The target is bacterial thioredoxin.

Target sequence: MSQAVKPLKTQDFETEVLNNSKPVLLDFWAPWCGPCRMAKPILEQAAATFGDTVEVRTVNVDEEPALARAFGVQSIPTMVLMKDGKPIDAWVGVQPYDALVKRVESKAGLPPRVLRLN

Starting nanobody, numbered sequentially along the chain: QVQLVETGGGLVQPGGSLRLSCTASGFTFEDYVMNWVRQAPGKGLEWLSLILGPEGLKSYADSVKGRFTISRDNAKNTLYLQMNSLQPDDTAVYFCARYFVGAGPGGDGLRYHWGQGTQVTVSS

Backbone model:
Amino acid sequence: MSQAVKPLKTQDFETEVLNNSKPVLLDFWAPWCGPCRMAKPILEQAAATFGDTVEVRTVNVDEEPALARAFGVQSIPTMVLMKDGKPIDAWVGVQPYDALVKRVESKAGLPPRVLRLN
Amino acid sequence: QVQLVETGGGLVQPGGSLRLSCTASGFTFEDYVMNWVRQAPGKGLEWLSLILGPEGLKSYADSVKGRFTISRDNAKNTLYLQMNSLQPDDTAVYFCARYFVGAGPGGDGLRYHWGQGTQVTVSS
Repeated sequence: MSQAVKPLKTQDFETEVLNNSKPVLLDFWAPWCGPCRMAKPILEQAAATFGDTVEVRTVNVDEEPALARAFGVQSIPTMVLMKDGKPIDAWVGVQPYDALVKRVESKAGLPPRVLRLN
Repeated sequence: QVQLVETGGGLVQPGGSLRLSCTASGFTFEDYVMNWVRQAPGKGLEWLSLILGPEGLKSYADSVKGRFTISRDNAKNTLYLQMNSLQPDDTAVYFCARYFVGAGPGGDGLRYHWGQGTQVTVSS
């Protein structure tokens, strides 16, 4: 059961994203990106909220440039929501926690957050 | 400007095969995930398959897995879809597509650049 935001490397993309039975939220970021650093605590809170229903992974665009290029990432932070071996949503910029969770749950077909009391 | 041109569609009998091609220009083709999607009459877009980069990591929708094979020739900027065991419900316009993040109703979202499409008709 993963509740932490974990980095993703290109070599693991097939097994950990394309072949994952769970939705995976990808955060394309870089250490030099101020807004990306502001997004990190929000993503950590969202990961804790999702628990084992959605995985949250970070992609450092300096270390994984091929992944960033593959999805046409032109500005950061960019979020890409993956499910069933394909992207199902994407957006640029920092989102507040409530908006982020609601968007992911709606797109991935998950029950609304309010039904989870733990 | 991104351009994608699909060819290779046609009329085929049930159980038959077709190979679709898509010629790409206006971007660094080999860098991008490329996709095949289709639109059956009166229906929305259905994602079928994607292929990453030169090593060709691939993913398929359950509806076509085992029957369709995506491939690419990066030197020719061309994407392919080999379609086998075609059935009448495979009848659709087939598009190759590249993702982008674009503005629309409800804000930013995942969008596609795609071509004019190529008609595939599976009928007795």

Every structure and every effect on binding described here is a computational prediction, not a measurement.

## Mutant 1: Y32W/D108V

If Y32W/D108V were the only difference from the starting design, would binding remain the same?

Prediction: No, it would decrease sharply. In the starting binder, Y32 in CDR1 rests on target G72, while D108 in CDR3 lies against target W91 and hydrogen-bonds through its backbone to target R103. The mutant cannot be placed reliably, so contacts cannot show whether the larger ring or the lost charge matters more. The starting sequence remains the working design.

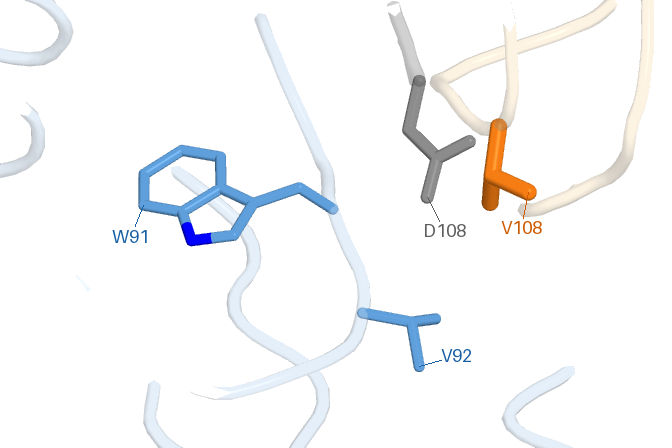
D108V near target W91 and V92, with the old side chain in gray, the new one in orange and target residues in blue. Throughout, dashed lines are the polar contacts of just the one model drawn; the text follows the consensus of the predictions, so the two can differ.

## Mutant 2: V33M/L50E

If we swap in V33M/L50E, does the binder hold onto the target any differently?

Prediction: Yes, it loses much of its hold. Binder M33 in CDR1 keeps the backbone hydrogen bond to target A70, and its packing shifts from A70 and F71 to F71 and P87. In CDR2, L50 lies against target K86, whereas E50 only grazes the area. Glutamate might seem a natural partner for lysine, but no salt bridge appears. Lost hydrophobic packing may be the cost, though neither mutation is tested alone. Both are dropped.

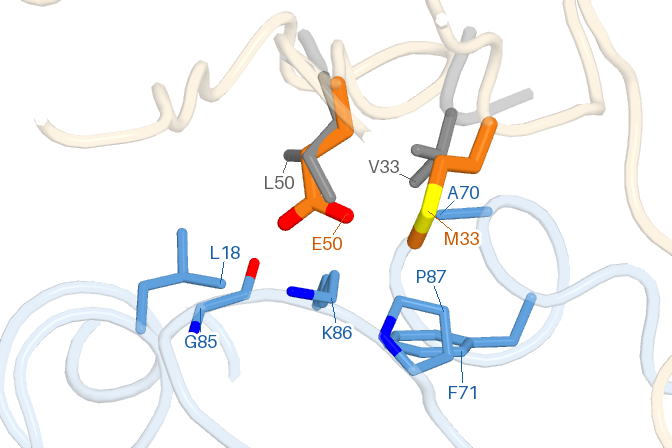
V33M/L50E with target L18, A70, F71, G85, K86 and P87.

## Mutant 3: Y32W/S59H

Up, down or flat: how does Y32W/S59H affect binding?

Prediction: Down, by a lot. Binder W32 meets target G72 just as tyrosine does. In CDR2, S59 hydrogen-bonds to the backbone of target G85; the bulkier H59 still touches G85 but bonds to the backbone of target L18 instead. Serine may fit this target loop better, although the tryptophan could also be responsible. Neither is kept.

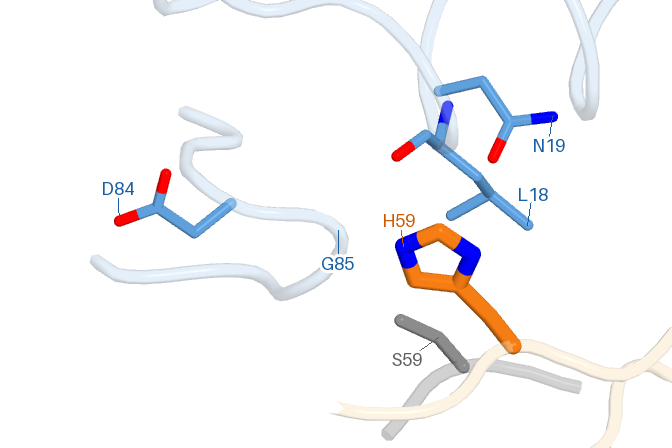
S59H with target L18, N19, D84 and G85.

## Mutant 4: Y32D/S59Q

Would Y32D/S59Q make the binder better?

Prediction: Probably not; it looks far worse. The binder trades the aromatic ring beside target G72 for a short acid, and the serine bonded to target G85 for a longer amide. No dependable binding arrangement emerges, leaving the cause unresolved. The working design is unchanged.

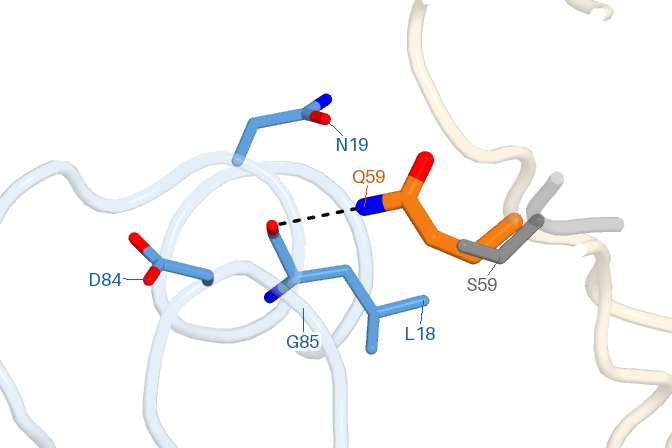
S59Q beside target L18, N19, D84 and G85.

## Mutant 5: Y32F/V101D

Is Y32F/V101D likely to make the binder stickier toward the target?

Prediction: No, likely much less sticky. Binder F32 preserves the contact with target G72. In CDR3, V101 sits on target strand residues A90 and W91, but D101 leaves them and hydrogen-bonds to target Q74. Binder D108 also loses target W91, while binder G107 gains a backbone bond with target V92. The new polar bonds plausibly fail to repay the lost packing, though the aspartate's effect is not isolated. Both mutations are discarded.

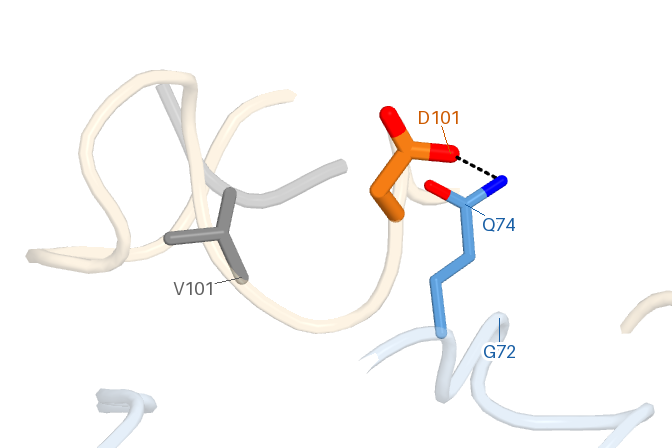
V101D near target G72 and Q74, with the old binder laid onto the new pose.

## Mutant 6: L50G/Y99V

If L50G/Y99V were the only change to the working design, would binding stay the same?

Prediction: No, it would fall steeply. Binder L50 and Y99 cover neighboring target residues, K86 and P87. Glycine removes one side chain and valine shrinks the other, which may leave this strand poorly covered, but the mutant's placement is too uncertain to tell. Neither carries forward.

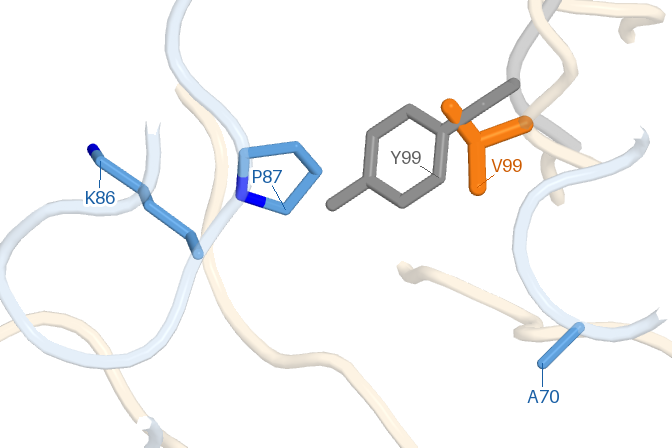
Y99V with target A70, K86 and P87.

## Mutant 7: D108V

With D108V alone swapped in, does the binder grip the target any differently?

Prediction: Yes, its grip is far weaker. Binder V108 touches target V92, giving up aspartate's contact with W91 and its backbone hydrogen bond to R103. Aspartate may support a turn in this glycine-rich stretch of CDR3 that branched, nonpolar valine disfavors. This mutation could by itself account for mutant 1, and it is dropped.

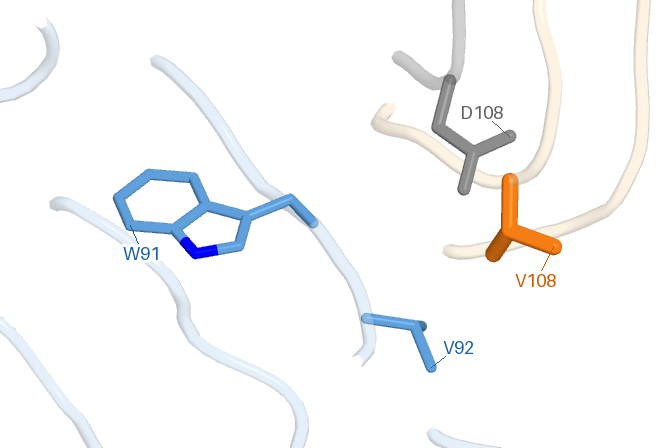
D108V beside target W91 and V92.

## Mutant 8: S59Q/V101F

Does S59Q/V101F send binding up or down, or leave it flat?

Prediction: Far down. Both binder side chains grow, one where serine bonds to target G85 and one where valine meets target A90 and W91. Crowding is possible, but there is no trustworthy model of the complex to show it. S59Q has now appeared in two poor mutants, never alone. The working design stands.

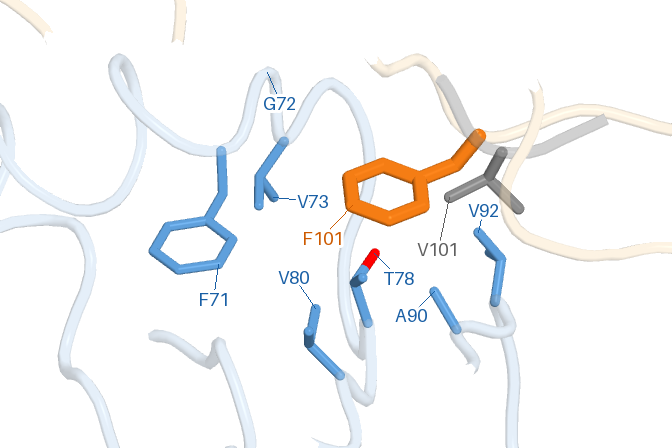
V101F among target F71, G72, V73, T78, V80, A90 and V92.

## Mutant 9: L52S/G109Q

Would L52S/G109Q improve the binder?

Prediction: Probably not; it looks much worse. Binder L52 in CDR2 leans on target F13, and G109 in CDR3 only brushes target D89, A90 and R103. Serine offers the aromatic ring little hydrophobic surface, and glutamine may restrict a loop that needs glycine's flexibility. The mutant finds no convincing position on the target, so both ideas remain conjecture. Neither mutation is kept.

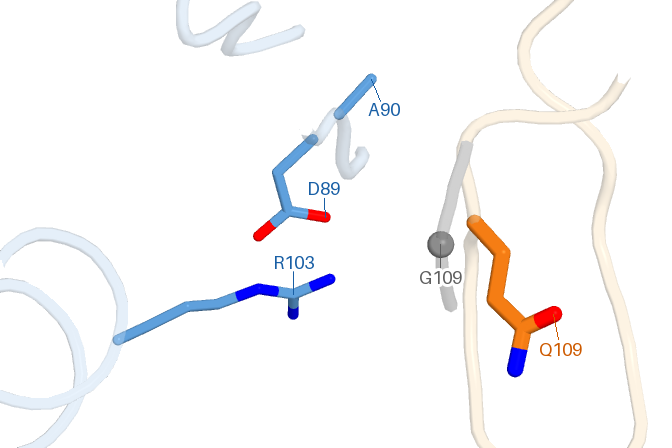
G109Q with target D89, A90 and R103.

## Mutant 10: Y99F

Is Y99F likely to make the binder stickier?

Prediction: Yes, likely stickier. This CDR3 residue lies against target P87 before and after, and only its hydroxyl is removed. Aromatic rings pack well on proline, and a less polar ring may suit these surroundings, though the unchanged contact does not itself explain the gain. Y99F enters the working design.

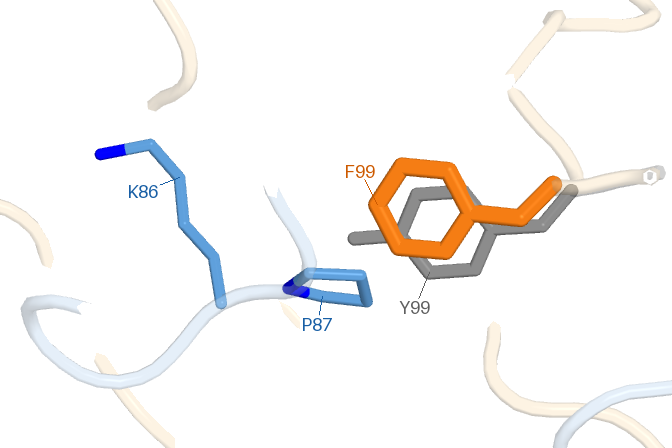
Y99F beside target K86 and P87.

## Mutant 11: F99Y/Y112Q

If F99Y/Y112Q were the only difference from the working design, would binding remain the same?

Prediction: No, it would decrease. Binder Y99 still meets target P87, and CDR3 position 112 has no lasting target contact as either residue. Binder L110 gains a backbone hydrogen bond with target A90, yet the mutant falls behind. Restoring the hydroxyl probably undoes the previous gain, with Y112Q's share unknown. F99 and Y112 stay.

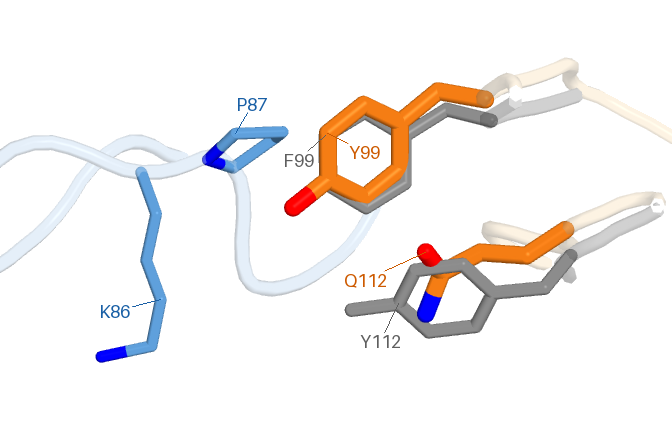
F99Y/Y112Q with target K86 and P87.

## Mutant 12: V33A/L110D

If we swap in V33A/L110D, does the binder's hold change?

Prediction: Yes, it loosens greatly. Binder A33 retains the backbone bond and packing with target A70. In CDR3, however, L110 spans target P87, I88, D89 and A90, and D110 keeps none of these contacts. Binder L50, L57 and D108 lose packing too, despite new contacts elsewhere. Replacing a broad hydrophobic contact with an acid near target D89 is the likelier culprit, though it is not isolated. Both mutations are dropped.

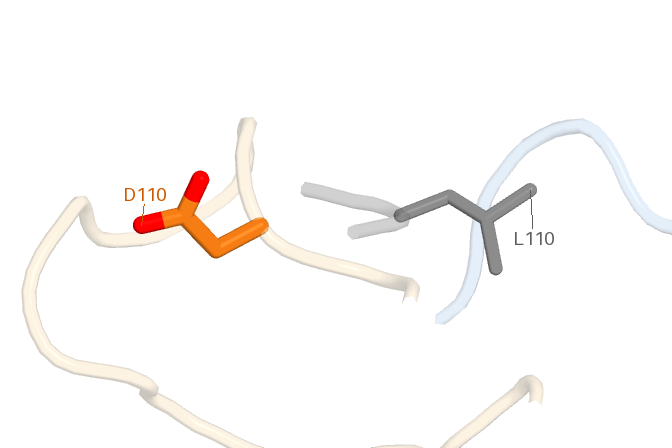
L110D, with the old binder laid onto the new pose and no target residue close enough to draw.

## Mutant 13: F29V/L52I

Up, down or flat: what does F29V/L52I do to binding?

Prediction: Up. Binder I52 keeps target F13 and adds L18, suggesting that isoleucine's branching suits this hydrophobic helical surface. CDR1 position 29 makes no stable target contact either way, but could act through loop shape, so the credit cannot be divided.

Elsewhere, binder F99 gains target F71 and binder V101 gains target T78. The backbone bond to target R103 passes from binder D108 to G107, while binder Y32 and D108 release target G72 and W91, respectively. Both mutations join the working design.

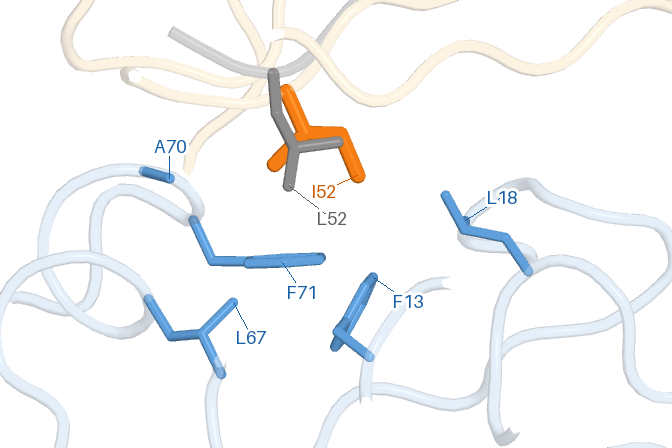
L52I among target F13, L18, L67, A70 and F71.

## Mutant 14: Y32V/L57T

Would Y32V/L57T make a better binder?

Prediction: Probably not; it looks worse. Binder Y32 now rests on target R69, which the shorter V32 scarcely reaches. In CDR2, L57 covers target F13, E14 and L18, while the smaller, more polar T57 misses F13. Binder I52 shifts from target L18 to A70. Reduced packing at either mutated site could explain the decline, and neither mutation is kept.

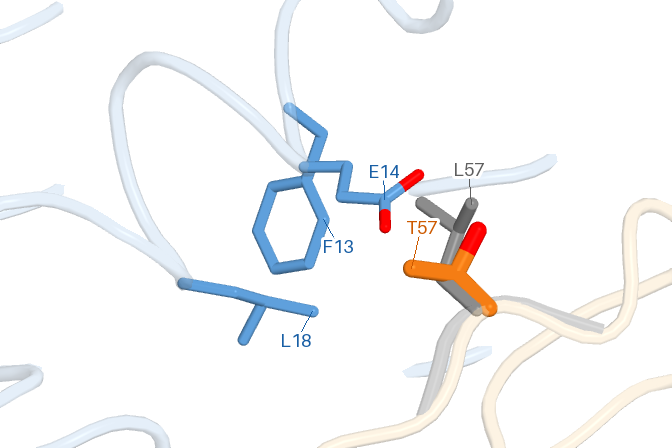
L57T with target F13, E14 and L18.

## Mutant 15: T28N

Is T28N likely to make the binder stick more tightly?

Prediction: No, likely about the same. Neither threonine nor asparagine at this CDR1 position consistently touches the target, which fits a neutral exchange of small polar residues. Binder I52 again trades target L18 for A70, suggesting that this shift matters little. The working design retains T28.

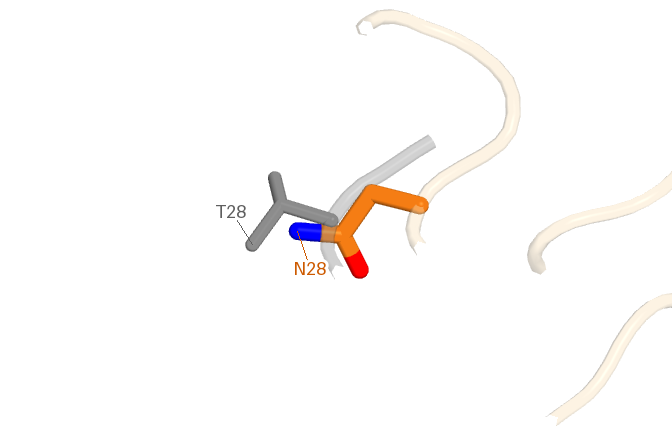
T28N, with no target residue near enough to be drawn.

## Mutant 16: V33L/L57M

If V33L/L57M were the only change to the working design, would binding remain the same?

Prediction: No, it would increase. Binder L33 preserves the backbone bond to target A70 and the contact with F71, and its packing moves from A70 to P87. Binder M57 holds target F13 and E14 but releases L18, and binder I52 moves from target L18 to A70.

Leucine's extra reach and methionine's flexibility may improve the hydrophobic fit, though neither is tested alone. M33 makes the same contacts in mutant 2, which points toward L50E as the trouble there. Both new mutations are kept.

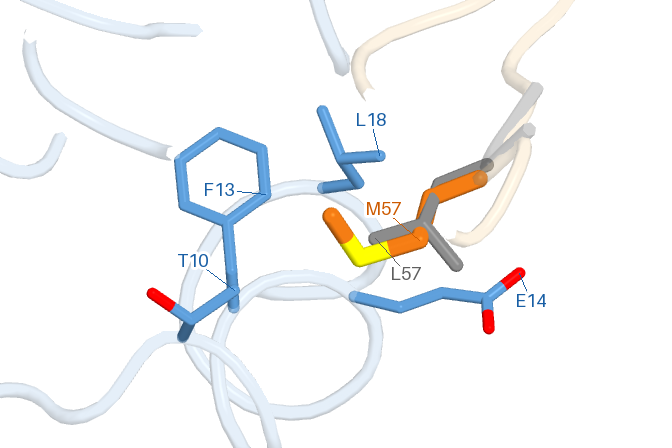
L57M beside target T10, F13, E14 and L18.

## Which design comes out best?

The best design carries F29V/V33L/L52I/L57M/Y99F. It is predicted to bind far better than the start, with a confidently modelled interface.

Final sequence: QVQLVETGGGLVQPGGSLRLSCTASGFTVEDYLMNWVRQAPGKGLEWLSLIIGPEGMKSYADSVKGRFTISRDNAKNTLYLQMNSLQPDDTAVYFCARFFVGAGPGGDGLRYHWGQGTQVTVSS

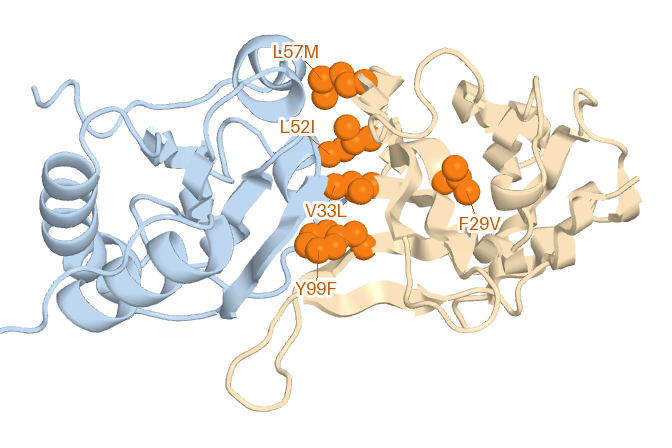
The whole final complex, with the target in pale blue, the binder in pale orange and side chains that differ from the start as orange spheres.

## What does this target want from a binder?

The predictions favor closely fitted hydrophobic side chains, and every gain comes from conservative mutations. On the target's helices, binder I52 and M57 share F13, while binder L33, I52 and F99 gather around F71. Along the target strand from K86 to A90, the favored binder residues are aromatic at 47 and 99 and aliphatic at 50, 101 and 110. Phenylalanine over tyrosine at 99 is the only gain traced to a single mutation.

The modelled hydrogen bonds rely mostly on backbone atoms: binder D31 and L33 pair with target A70, binder V101 with target F71, binder G109 with target A90, and binder G107 with target R103. The predictions also favor keeping the binder's small S59 for its bond to the backbone of target G85, Y32 against target R69, and D108, perhaps for loop shape, even though it ends up near the like charge of target D89.

They disfavor valine at binder position 108. More tentatively, because these mutations come in pairs, they disfavor acids at 50, 101 and 110, larger residues at 59, and smaller ones at 32, 50, 52, 57 and 99. An added hydrogen bond does not guarantee stronger predicted binding, especially when hydrophobic packing is lost along the way.